The target is tRNA 2-thiouridine synthesizing protein A from Rhodospirillaceae. Its site is mostly helical, with a nonpolar patch among charged, largely basic, side chains. The binder is a 118-residue nanobody, numbered sequentially rather than by an antibody scheme.

Target sequence: MTATDPPNADRTADRVLDARDLRCPLPVLRARKVLVGMEAGAVLEVCANDPASVEDFRRFCEQGAADLVAQHAEGDGLYRHWLRRRPA

Starting nanobody: QVQLQESGGGLVQAGGSLRLSCAASAAGFTLLYLGWYRQAPGKERAAAAAAYFGGGPYAADSVKGRFTISRDNAKNTVYLQMNSLKPEDTAVYYCAAVVDSDDMRLYWGQGTQVTVSS

The predicted pose of the binder on its target:
Amino acid sequence: MTATDPPNADRTADRVLDARDLRCPLPVLRARKVLVGMEAGAVLEVCANDPASVEDFRRFCEQGAADLVAQHAEGDGLYRHWLRRRPA
Amino acid sequence: QVQLQESGGGLVQAGGSLRLSCAASAAGFTLLYLGWYRQAPGKERAAAAAAYFGGGPYAADSVKGRFTISRDNAKNTVYLQMNSLKPEDTAVYYCAAVVDSDDMRLYWGQGTQVTVSS
Repeated sequence: MTATDPPNADRTADRVLDARDLRCPLPVLRARKVLVGMEAGAVLEVCANDPASVEDFRRFCEQGAADLVAQHAEGDGLYRHWLRRRPA
Repeated sequence: QVQLQESGGGLVQAGGSLRLSCAASAAGFTLLYLGWYRQAPGKERAAAAAAYFGGGPYAADSVKGRFTISRDNAKNTVYLQMNSLKPEDTAVYYCAAVVDSDDMRLYWGQGTQVTVSS
């Protein structure tokens, strides 16, 4: 099994952000703005088609901005990222 | 009005170093992002390095370990330290910014030429 495993029902999101057609750095910046308005522990799903979003969201989360729940590459240039809002 | 002032470009020998500066003026706006892109002849503009305000710096794989980005948030200025320069780093380097607004658009400077000779 490879990095293309589909998400399952356990990856439900409380909100979805459509960031398709946005280039680096915009998907991350938009996600940050949405996350600030969400409850702690809530999950945001981001849909992107910029391949740079994979590393961008990983780095965003490594720096403590949110918890990275999952990432999934769909195979047609579509990428999905699940981010958990951290407590303030 | 967002305005970006780049400086520090020029001609340098391979193996040399340059330091680029980008000072941003964004009266009435909060800067979310200030970073560097480059455009080599015949190529699309691509990120050379970036600073996320709140997300920290990173660099593209092609320049990792050689380019270091830093910022002075009090001056709204981002610096790009370029070491171990190679001829393939020859490009126009652009400063770019995003401000906190509903439409979140990318603003660009005029660009500064960096030429690396062998």

The target's patch includes Pro25, Leu26, Val28, Leu29 and Phe60, accompanied by Arg30, Arg32, Lys33, Asp56, Arg59 and Gln63. All structures and changes in binding described here come from computation, not experiment. Each candidate adds mutations to the best design so far and is compared with it.

What does Val98Phe/Met104Ala do in the nanobody's CDR3 loop? This candidate scores below the starting design. Both original residues pack against target Leu29, and Met104 also against target Lys33. The mutant cannot be placed confidently, so crowding at 98 and lost packing at 104 are only possibilities.

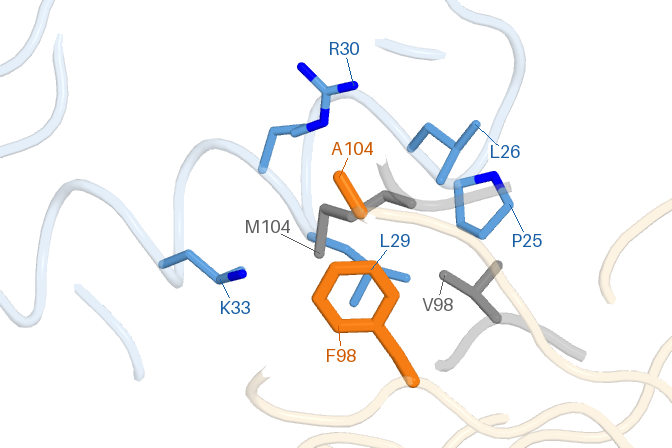
Val98Phe and Met104Ala near target Leu29 and Lys33, with old side chains gray, new ones orange and target residues blue. Here and below, any dashes link polar atoms that lie close in one sampled model; the text follows the consensus of the predictions, so the two can differ.

How does Tyr52Met/Asp103Glu fare? It scores about level with the start, which stays in place. In CDR2, methionine loses Tyr52's packing on target Pro25 and its hydrogen bond to target Asp56, and binder Gly56 loses its bond to target Gln63. In CDR3, Glu103 gains a backbone hydrogen bond to target Arg30, perhaps compensating.

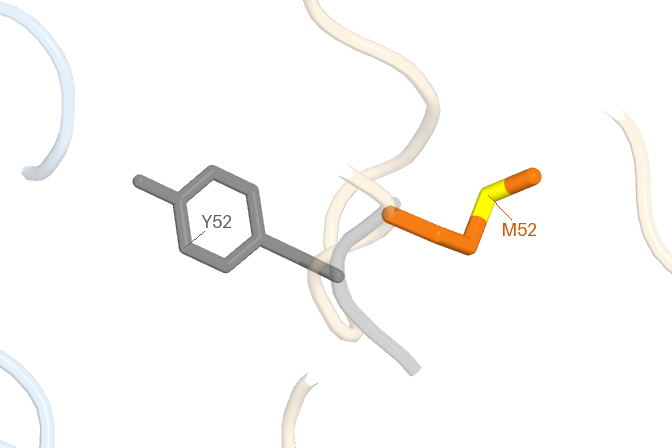
Tyr52Met, with the old binder laid onto the new pose.

What about two acids, Leu32Glu/Met104Asp? The candidate scores much the same as the start and is not kept. In CDR1, Leu32 only grazes target Arg32, whereas glutamate forms salt bridges with the target's Arg32 and Lys33. Asp104 trades packing on target Leu29 and Lys33 for packing on Leu26 and a salt bridge to Arg30. The cost of removing these acids from water may offset the pairing.

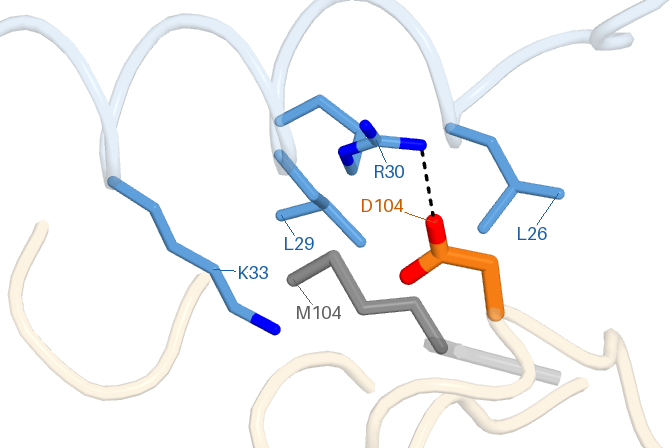
Met104Asp with target Leu26, Leu29, Arg30 and Lys33.

Where does Leu32Phe/Gly55Ser land? It scores below the start. Binder Leu32 and Gly55 only brush target Arg32 and Gln63, respectively, and no reliable pose emerges for the mutant, so contacts cannot explain the drop.

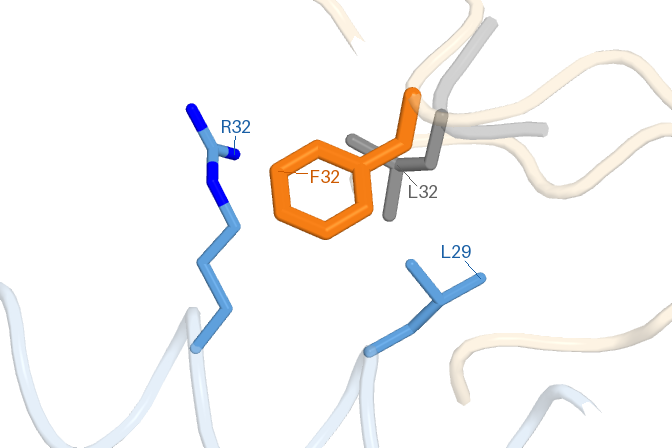
Leu32Phe with target Leu29 and Arg32.

What follows from Tyr33Gly/Tyr58Ser? The start again scores above the candidate, whose pose is uncertain. Binder Tyr33 in CDR1 covers target Pro25 and Leu29, while Tyr58 in CDR2 lies against target Arg59. Removing both rings plausibly sacrifices too much packing surface.

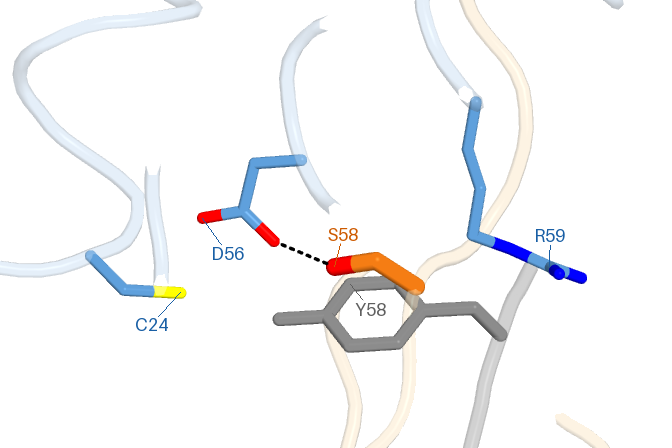
Tyr58Ser with target Cys24, Asp56 and Arg59.

And Tyr33Trp/Gly54Pro? This pair scores above the start and becomes the best design so far. Trp33 covers the same target Pro25 and Leu29 with a larger ring system. In CDR2, Pro54 makes a backbone hydrogen bond to target Arg32, where glycine had no steady contact. Binder Tyr52 gains packing on target Val28 and Leu29, and binder Lys64 no longer sits near the like charge of target Arg59. Broader packing and a stiffer loop may both contribute.

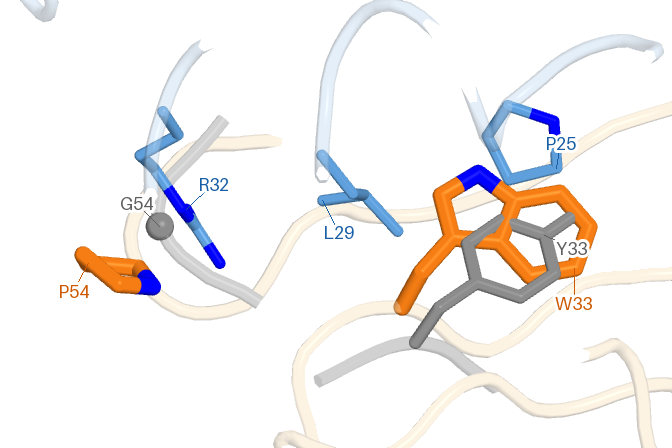
Tyr33Trp and Gly54Pro with target Pro25, Leu29 and Arg32.

What happens with Val98Met/Asp100Glu in CDR3? It scores far below the best design so far. Met98 packs on target Pro25, Leu26 and Leu29, as valine does, but Glu100 loses aspartate's salt bridge to target Lys33. Binder Asp103 and Met104 lose contacts with target Arg30, and framework Tyr37 its hydrogen bond to target Cys24. The longer side chains may displace the loop.

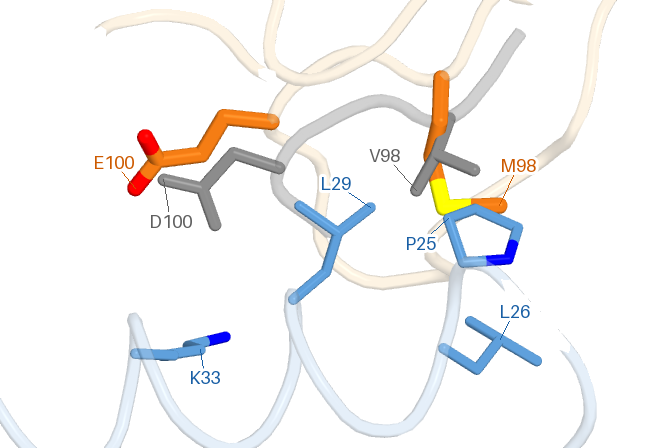
Val98Met and Asp100Glu with target Pro25, Leu26, Leu29 and Lys33.

How does Pro54Gly/Ser101Thr compare? It scores below the best design so far. Glycine loses the backbone hydrogen bond to target Arg32, while CDR3 position 101 just skims target Lys33 with either side chain. A looser CDR2 is a likely cause, though threonine cannot be cleared.

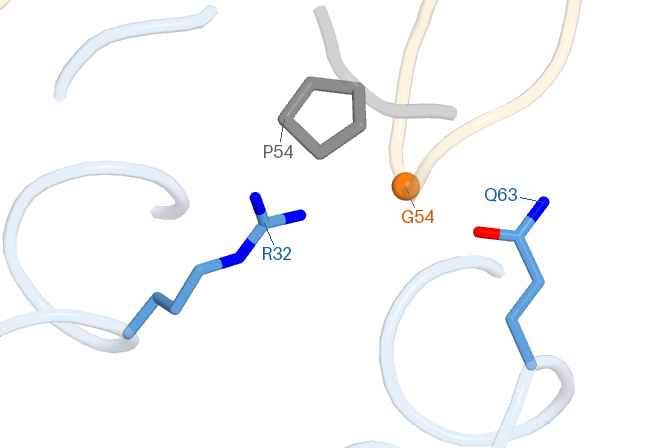
Pro54Gly near target Arg32 and Gln63, with the old binder laid onto the new pose.

What comes of Leu32Glu/Pro54Gly? The candidate scores far below the best design so far. Binder Leu32 now packs on target Leu29, and glutamate gives that up without regaining its earlier salt bridges. Backbone hydrogen bonds from binder positions 54, 56 and 103 to target Arg32, Gln63 and Arg30 also disappear. A charge's partners seem to depend on the surrounding loops.

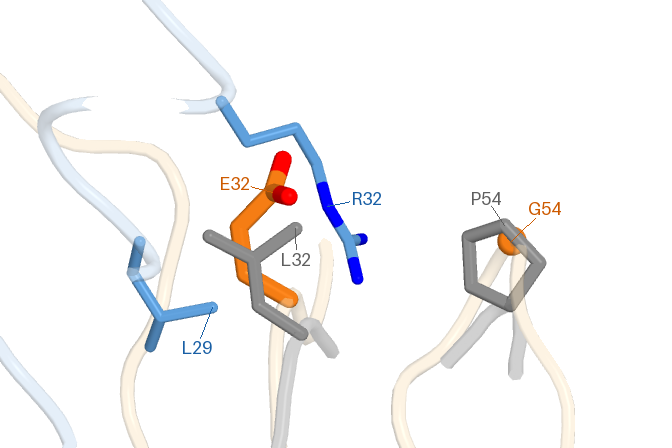
Leu32Glu and Pro54Gly with target Leu29 and Arg32.

What about two aromatics, Val98Phe/Met104Tyr? They score far below the best design so far and yield no dependable pose. Binder Val98 and Met104 already share target Leu29, with methionine also reaching target Arg30 and Lys33. Two rings may be too bulky here.

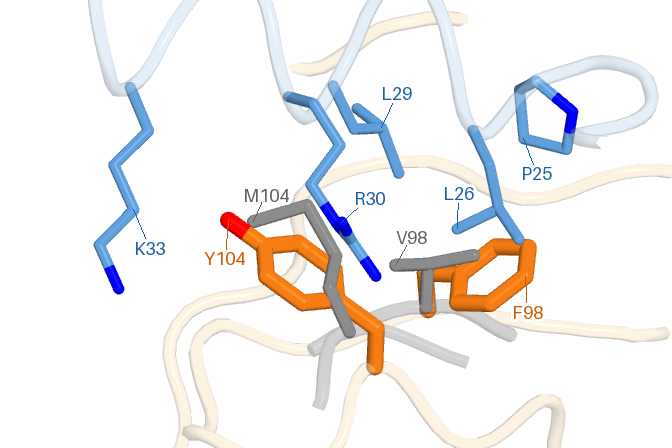
Val98Phe and Met104Tyr with target Pro25, Leu26, Leu29, Arg30 and Lys33.

How does Phe53Val/Asp100Gln do? It scores far below the best design so far. CDR2 position 53 loses its backbone hydrogen bond to target Arg32, and neutral Gln100 cannot keep the salt bridge to target Lys33. Binder Leu32 also leaves target Leu29. Framework Tyr37 gains packing on target Cys24, apparently too little to compensate.

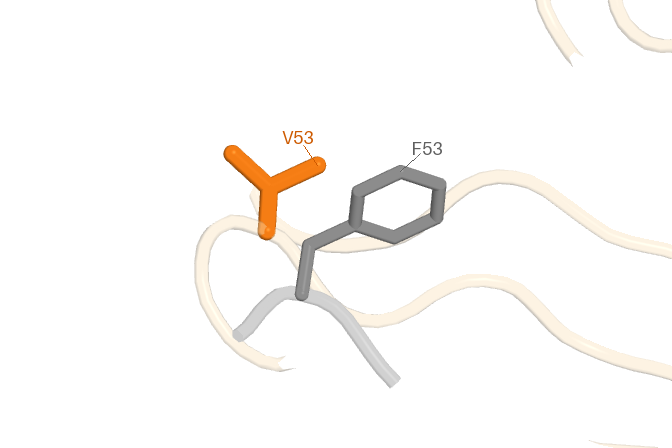
Phe53Val, with no target residue near enough to draw.

What is the effect of Gly56Pro/Asp100Glu? Scoring above the best design so far, this candidate takes its place. In CDR2, Pro56 packs on target Gln63, replacing glycine's backbone hydrogen bond. Binder Tyr52 regains target Pro25 and its bond to target Asp56, although binder Trp33 leaves Leu29. Glu100 makes only faint contact with target Lys33 in place of the salt bridge, so a better-seated CDR2 seems the likelier benefit, though neither mutation is tested alone.

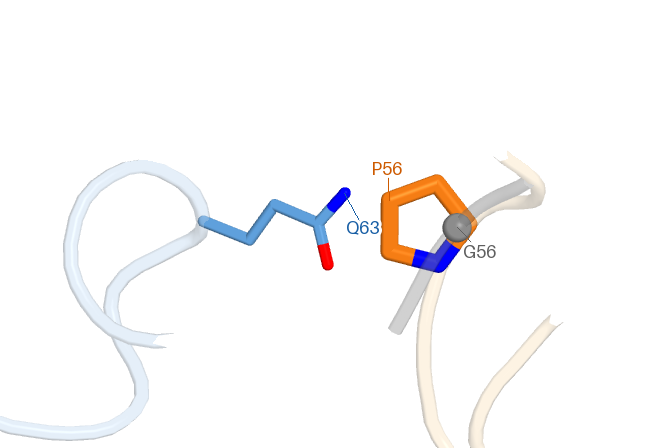
Gly56Pro with target Gln63.

What do Pro54Val/Tyr58Phe bring? Together they score far below the best design so far. Their own contacts hardly change: position 54 grazes target Arg32 and position 58 packs on target Arg59. However, binder Tyr52 loses target Pro25 and Asp56, and binder Phe53 its backbone bond to Arg32. Although binder Trp33 regains target Leu29, the pattern suggests that CDR2 has shifted unfavorably.

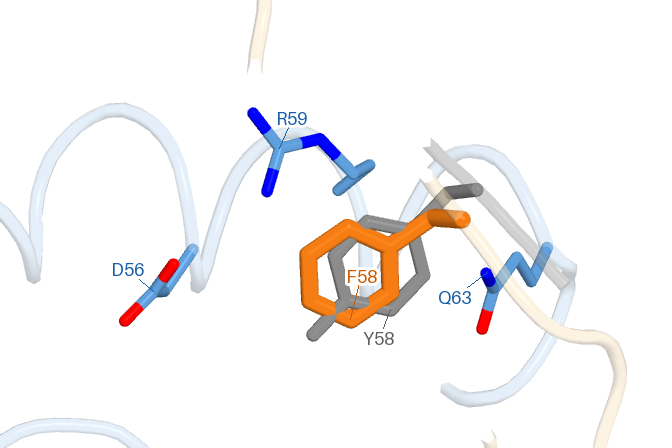
Tyr58Phe with target Asp56, Arg59 and Gln63.

How does Phe53Val/Pro54Ser turn out? It scores below the best design so far. Neither new residue holds steady contact with the target, and position 53's bond to target Arg32 is gone. Binder Ser101 and Asp102 gain a backbone hydrogen bond and a salt bridge to target Lys33, which may soften the loss.

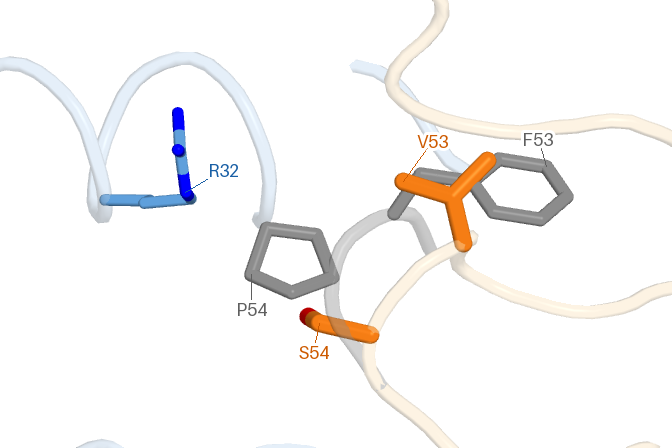
Phe53Val and Pro54Ser with target Arg32.

And Pro57Ala/Met104Leu? The candidate scores above the best design so far and is carried forward. CDR2 position 57 has no steady target contact before or after. Leu104 keeps methionine's packing on target Leu29 and Arg30 but releases Lys33, which binder Ser101 now engages through a backbone hydrogen bond. Binder Pro56 gains target Arg59, and the bond to target Arg32 passes from binder Phe53 to Pro54. Either mutation could be helping the loops settle.

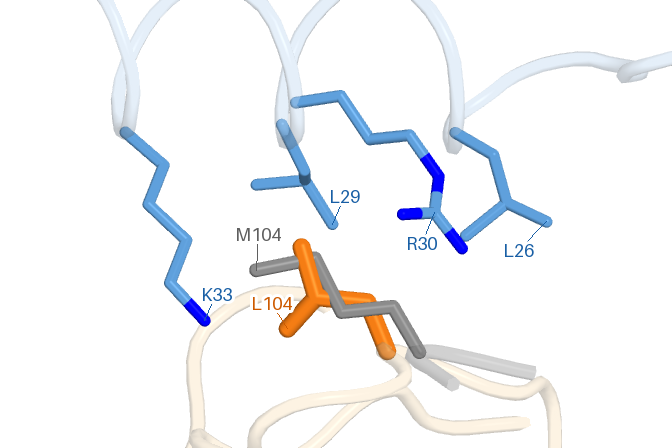
Met104Leu with target Leu26, Leu29, Arg30 and Lys33.

What does Val98Pro/Leu106Thr do in CDR3? It scores far below the best design so far, with no trustworthy pose. Binder Val98 packs on target Leu26 and Leu29, and Leu106 lightly touches target Pro25. Proline may distort the loop's base, while threonine offers less nonpolar surface.

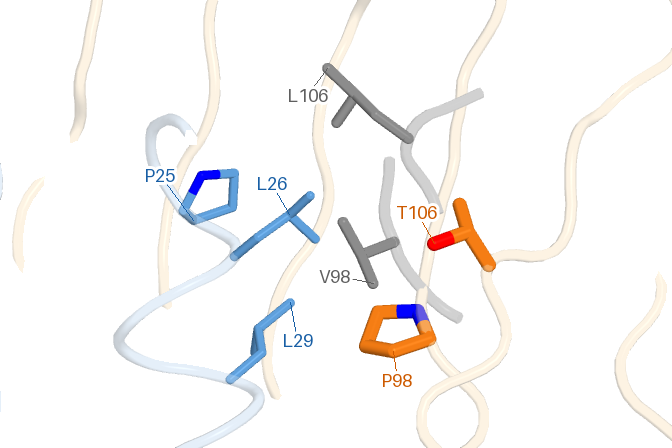
Val98Pro and Leu106Thr with target Pro25, Leu26 and Leu29.

The overall best design carries Tyr33Trp/Gly54Pro/Gly56Pro/Pro57Ala/Asp100Glu/Met104Leu. It scores far above the start, and its predicted interface is moderately confident.

Final nanobody: QVQLQESGGGLVQAGGSLRLSCAASAAGFTLLWLGWYRQAPGKERAAAAAAYFPGPAYAADSVKGRFTISRDNAKNTVYLQMNSLKPEDTAVYYCAAVVESDDLRLYWGQGTQVTVSS

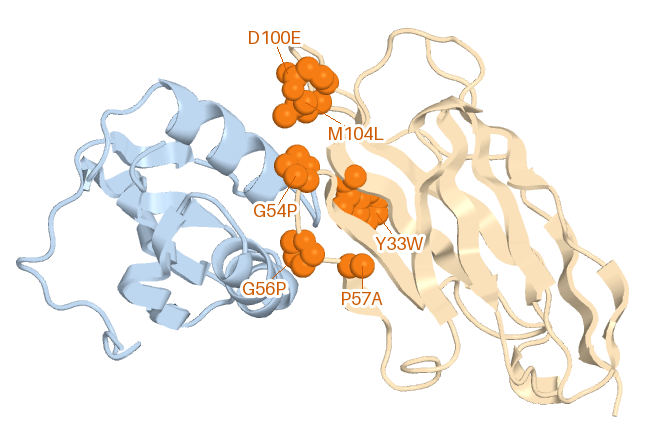
The final complex, with the target pale blue, the binder pale orange and side chains that differ from the start as orange spheres.

For this target, the predictions favor nonpolar cover around Pro25 and Leu29. Binder Leu32, Val98 and Leu104 supply aliphatic packing on Leu29, and Trp33 lays a broad ring on Pro25. Binder Tyr52 spans the target's Pro25, Val28, Leu29 and Phe60 while hydrogen bonding to its Asp56, although a candidate with methionine there held level early on. In CDR2, they favor prolines at 54 and 56, facing target Arg32 and Gln63, and an aromatic at 58 against target Arg59. Along the basic rim, binder Glu100 forms a salt bridge to Lys33 in the final model, while Ser101 and Asp103 make backbone hydrogen bonds to Lys33 and Arg30.

Since mutations came in pairs, individual credit remains uncertain. Still, the predictions argue against replacing binder Val98, Phe53 or Pro54, stripping the rings from 33 and 58, or adding acids merely because the target's site is basic.